# Reading mutations in a minibinder against a MarR-type protein

The target is an HTH marR-type domain-containing protein from Alphaproteobacteria. Its binding site is mostly helical, with some loop residues, and mixes hydrophobic, polar and charged side chains.

Target sequence: MPQTPPDIVALAEAVRPAVLHVSRRLRQAGQRTGLSAQDVLVLVQVRKQPGIGVSALADAERITRPTMSLHVKRLEAAGLLARRGDDSDGRRCGLTITPAAQGKLDEIRRERNDWLVERLAQLTPAERHLLAEAAPALERLADL

The starting 64-residue minibinder: MTKEELFNLIKDAYIDVRAKGGRPDGLLQLTEASSKWFKKRGIDVDLDDISNVADEFLDWEDEQ

Every structure and binding effect here is computed, not measured. Each candidate is made from the current lead, initially the starting design, and compared with it. All mutations are in the binder.

## Candidate 1: L28R

Q: What does L28R, in helix 2, do?

A: Predicted affinity decreases sharply. Binder L28 nestles against target L41, V42, E61, I63 and H71, whereas the arginine variant cannot be placed reliably. This largely hydrophobic patch probably cannot accommodate a long, charged side chain.

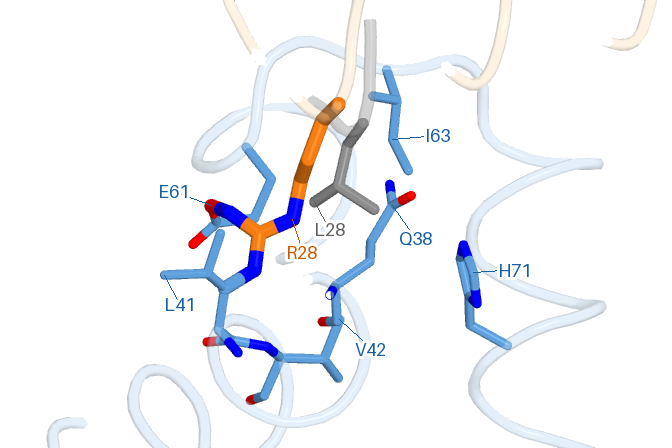
L28R near target Q38, L41, V42, E61, I63 and H71, with the old side chain gray, the new one orange and target residues blue. In every panel, a dashed line is a polar contact in that particular model; the discussion ignores those that don't recur across predictions.

## Candidate 2: D55L

Q: How does D55L, in helix 3, fare?

A: Predicted binding is stronger, and this becomes the current lead. Binder D55 forms a salt bridge with target R27; leucine rests against that arginine instead. Arginine's hydrocarbon stem may make a nonpolar partner the better fit here.

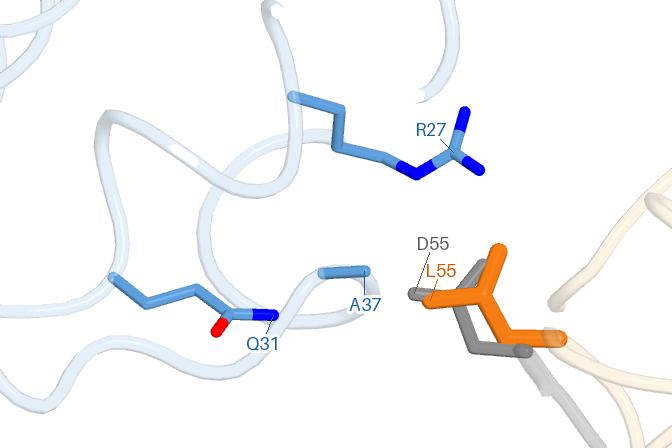
D55L near target R27, Q31 and A37.

## Candidate 3: L28R

Q: With D55L in place, what does L28R do?

A: It is again expected to hurt badly. The binder gives up a leucine touching target Q38, L41, V42, E61, I63 and H71, and no dependable bound arrangement emerges.

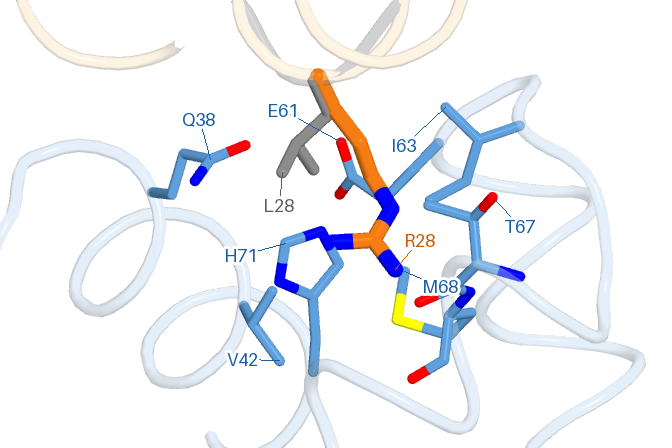
L28R overlaid on the earlier design's pose, near target Q38, V42, E61, I63, T67, M68 and H71.

## Candidate 4: L47Q

Q: What follows from L47Q, in helix 3?

A: Predicted affinity increases, and the mutation is carried forward. Binder L47 only grazes target H71 in the preceding lead, and glutamine finds no lasting partner. A polar residue may suit an exposed position, but the contacts do not explain the gain.

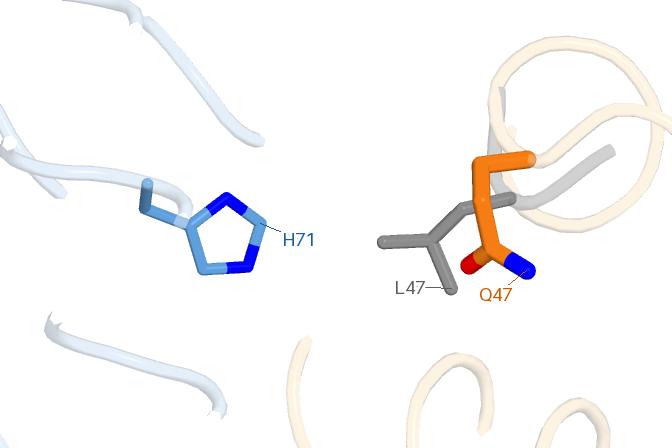
L47Q beside target H71.

## Candidate 5: E32K

Q: How does the charge reversal E32K, in helix 2, turn out?

A: Predicted binding is far weaker. Binder E32 lies against target I63, T64 and T67, hydrogen bonding to the threonines and the T64 backbone. Lysine keeps only a bond to T67, and binder L28 loses target V42 and H71. The likely problem is that lysine cannot replace glutamate as a hydrogen bond acceptor.

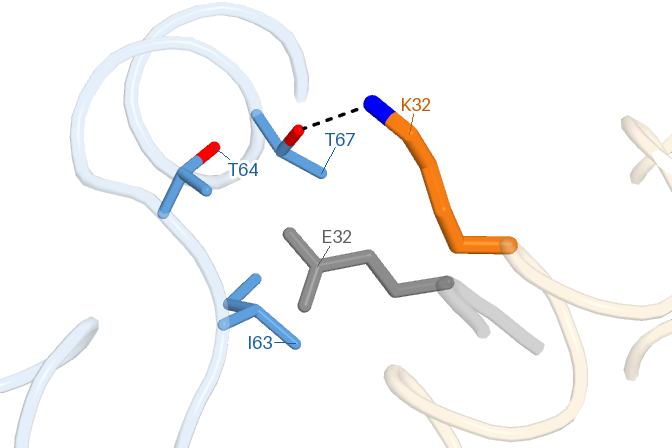
E32K near target I63, T64 and T67.

## Candidate 6: K36I/E61L

Q: What happens with K36I/E61L, in helices 2 and 3?

A: The pair is expected to help and joins the current lead. Binder K36 only brushes target T64, and isoleucine makes no persistent contact. Binder position 61 has none before or after. The contacts offer no explanation, and neither mutation can be credited alone.

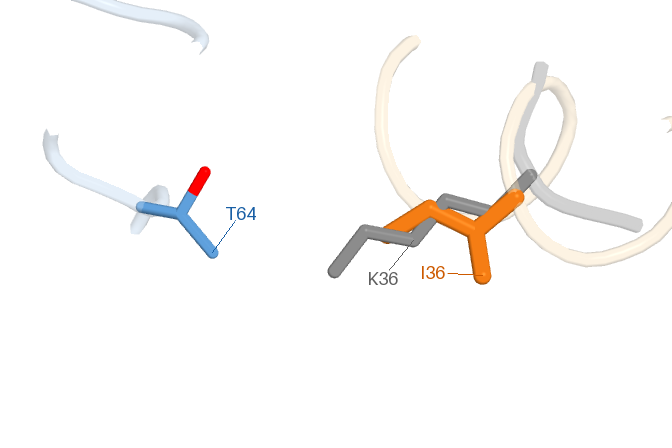
K36I beside target T64.

## Candidate 7: S35H

Q: What is the effect of S35H, in helix 2?

A: Predicted affinity is essentially unchanged, so the current lead stays. Neither serine nor histidine consistently engages the target here.

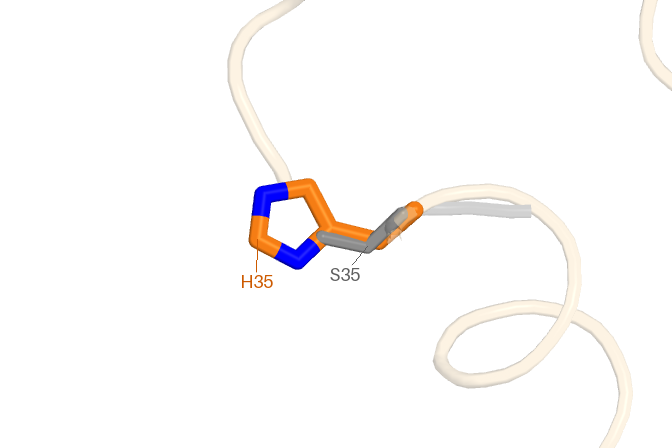
S35H, with no target residue close enough to draw.

## Candidate 8: E32L

Q: How does E32L compare with the current lead?

A: Predicted affinity decreases. Leucine merely skims target T67 and cannot make glutamate's hydrogen bonds to T64 and T67. Binder L28 also loses target V42 and H71. Similar bulk appears insufficient without the polar group.

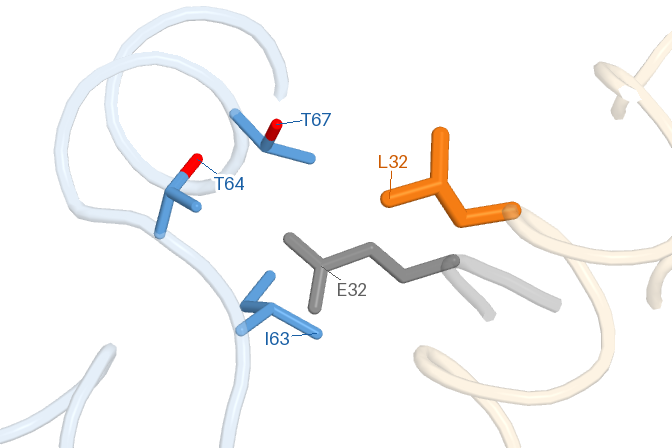
E32L near target I63, T64 and T67.

## Candidate 9: L28D

Q: What comes of L28D?

A: Predicted binding is much weaker. Leucine's fit against target Q38, L41, V42, E61 and H71 gives way to an uncertain placement of the binder. Since both charges fare badly, the patch probably needs a nonpolar partner.

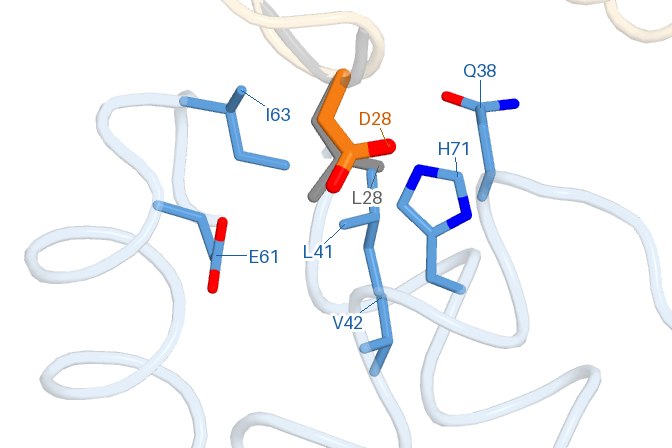
L28D overlaid on the earlier design's pose, near target Q38, L41, V42, E61, I63 and H71.

## Candidate 10: S35H/Q47L/S51G

Q: What does S35H/Q47L/S51G, spanning helices 2 and 3, do?

A: Predicted affinity increases, and all three are carried forward. The restored binder L47 now sits against target T67, L70 and H71, while binder H35 just reaches L70. Glycine gives up binder S51's hydrogen bond to target Q38, but binder T31 gains one, and binder D48 forms a salt bridge with target R74.

Removing the serine side chain may let helix 3 settle so that leucine is useful where it was previously dispensable. S35H alone was neutral, but the contributions within this combination cannot be separated.

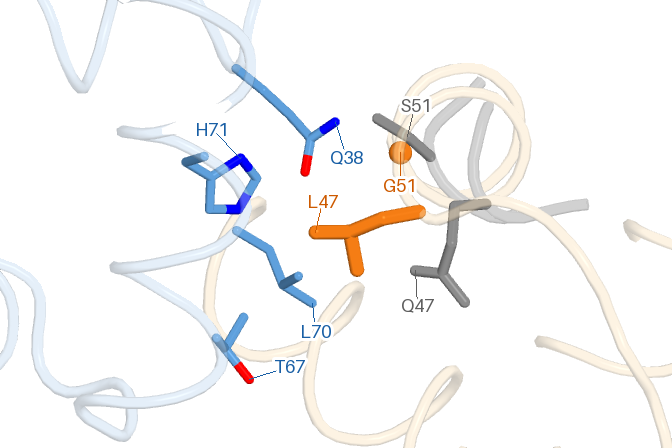
Q47L/S51G near target Q38, T67, L70 and H71.

## Candidate 11: D48E

Q: How does D48E, in helix 3, fare?

A: Predicted binding is about the same, and aspartate stays. Either acid pairs with target R74 while lying near the like-charged target D39, so extra length seems to offer little. Binder T31 loses contact with target Q38 at no evident net cost.

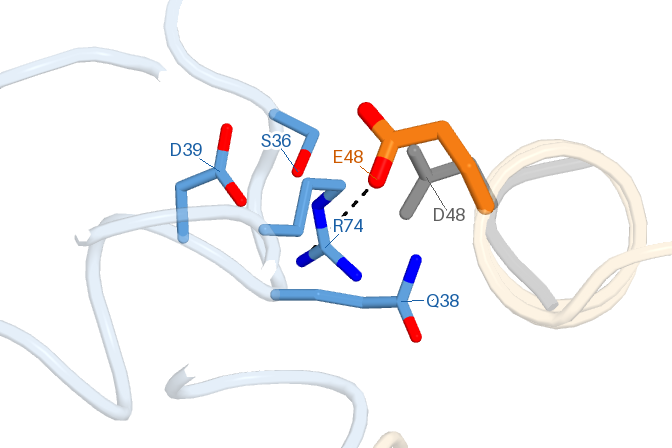
D48E near target S36, Q38, D39 and R74.

## Candidate 12: E32K

Q: What does E32K do after S35H/Q47L/S51G?

A: Predicted affinity falls steeply. Glutamate's hydrogen bonds to target T64 and T67 vanish, leaving lysine in faint contact with T67. Binder Q29 and T31 also lose their bonds to the target E61 backbone and Q38, respectively, suggesting that the disruption spreads along helix 2.

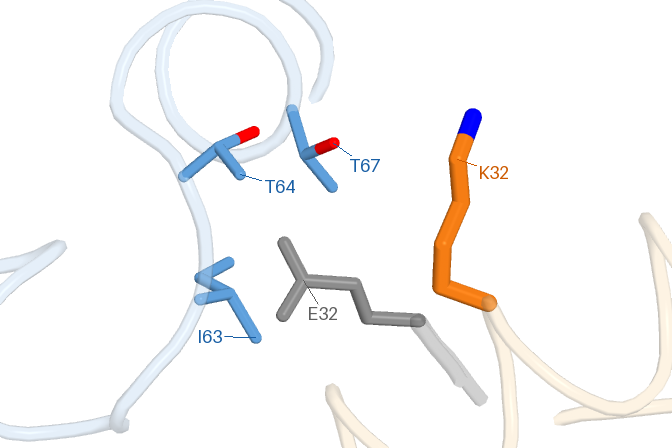
E32K beside target I63, T64 and T67.

## Candidate 13: L27F

Q: What is the result of L27F, in helix 2?

A: It is expected to hurt greatly. Binder L27 touches target A37, Q38 and L41; phenylalanine loses L41. Neighboring binder L28 loses target V42 and H71, and a new salt bridge from binder D62 to target R16 does not compensate. The larger ring probably displaces the helix.

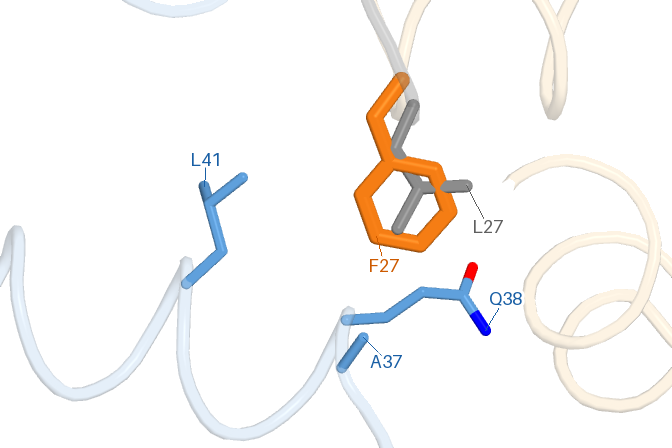
L27F near target A37, Q38 and L41.

## Candidate 14: L47M/D62E

Q: How does L47M/D62E, in helix 3, turn out?

A: Predicted binding is weaker. Methionine makes only glancing contact with target Q38, T67, L70 and H71, replacing leucine's firmer packing. Binder E62 still touches target L20 but loses the hydrogen bond from its own backbone to target R16. Either change could be responsible.

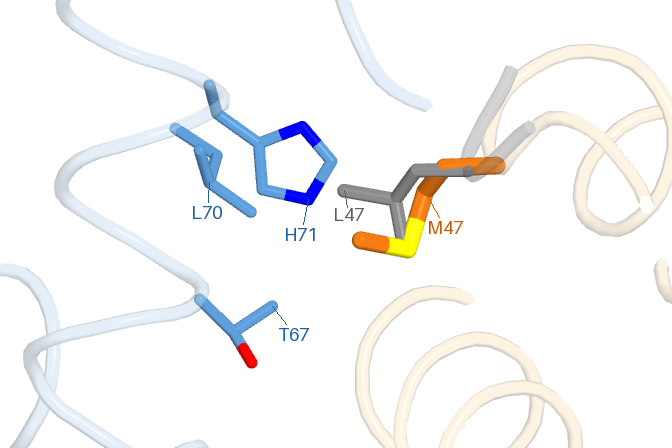
L47M near target T67, L70 and H71.

## Candidate 15: L28M/Q29Y/G51Y

Q: What happens with L28M/Q29Y/G51Y?

A: Predicted affinity decreases greatly, and the complex cannot be modelled convincingly. In the current lead, binder L28 fills the hydrophobic patch, binder Q29 bonds to the target E61 backbone and touches target R62, and binder G51 lies just beside target Q38. Bulky tyrosines might crowd this interface, but no single mutation can be blamed.

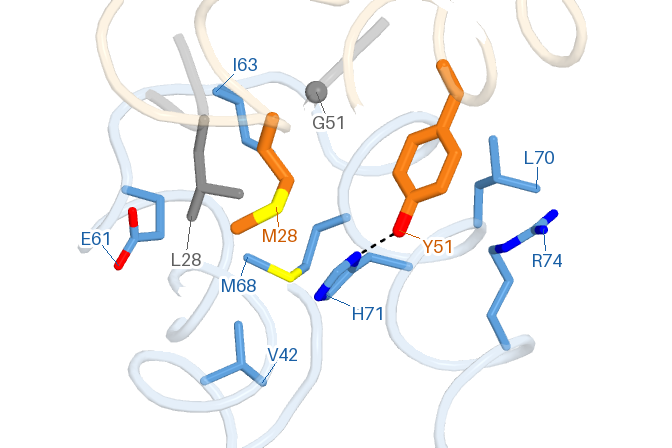
L28M/G51Y near target V42, E61, I63, M68, L70, H71 and R74.

## Candidate 16: L55M

Q: What does L55M do?

A: Predicted affinity holds about level, so leucine stays. Methionine preserves the packing against target R27 and adds target A37, while binder T31 loses target Q38. Either nonpolar side chain appears to serve.

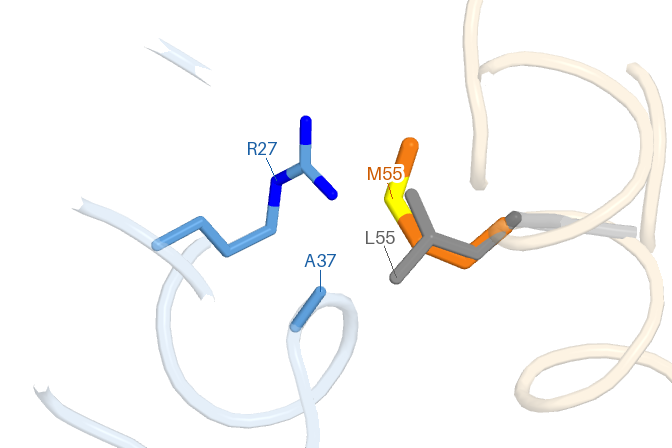
L55M near target R27 and A37.

## Candidate 17: D59S

Q: How does D59S, in helix 3, fare?

A: It is expected to hurt and is not kept. Binder D59 rests against target R24 and forms a salt bridge with target R27; serine offers only a hydrogen bond to R27. Negative charge probably matters beside these arginines.

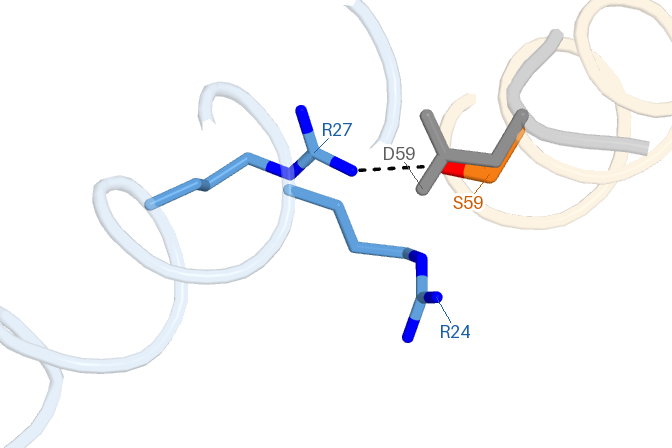
D59S near target R24 and R27.

## The overall lead

Candidate 10 ranks best, with a confidently modelled interface and far stronger predicted binding than the start. It carries S35H/K36I/S51G/D55L/E61L, with binder position 47 back at leucine.

Final sequence: MTKEELFNLIKDAYIDVRAKGGRPDGLLQLTEASHIWFKKRGIDVDLDDIGNVALEFLDWLDEQ

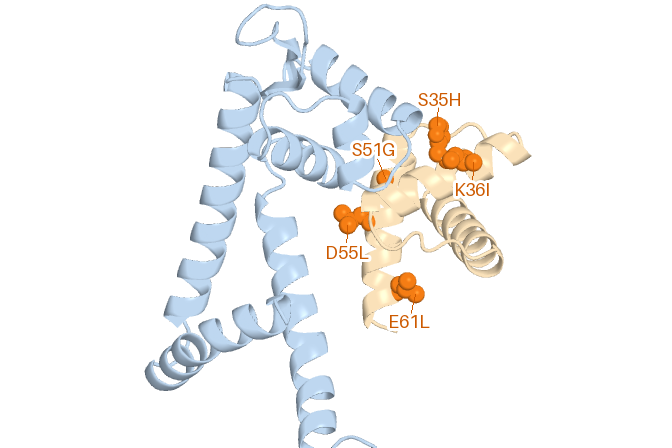
The whole final complex, with the target pale blue, the binder pale orange and side chains that differ from the start as orange spheres.

## What this target wants from a binder

The predictions favor an interface anchored by binder helix 2: leucine at 27 against target A37, Q38 and L41; leucine at 28 against target L41, V42 and H71; and glutamate at 32, hydrogen bonding to target T64 and T67.

On binder helix 3, they favor leucine or methionine at 55 and aspartate at 59, giving target R27 both a packing partner and a countercharge. Either acid at binder 48 pairs with target R74. Binder L47 appears useful when it can reach target T67, L70 and H71, as it does alongside binder H35 and G51.

The predictions argue against a charge at binder 28, phenylalanine at 27, lysine or leucine at 32, and serine at 59. They also disfavor L47M/D62E and L28M/Q29Y/G51Y as combinations, leaving their individual effects unresolved.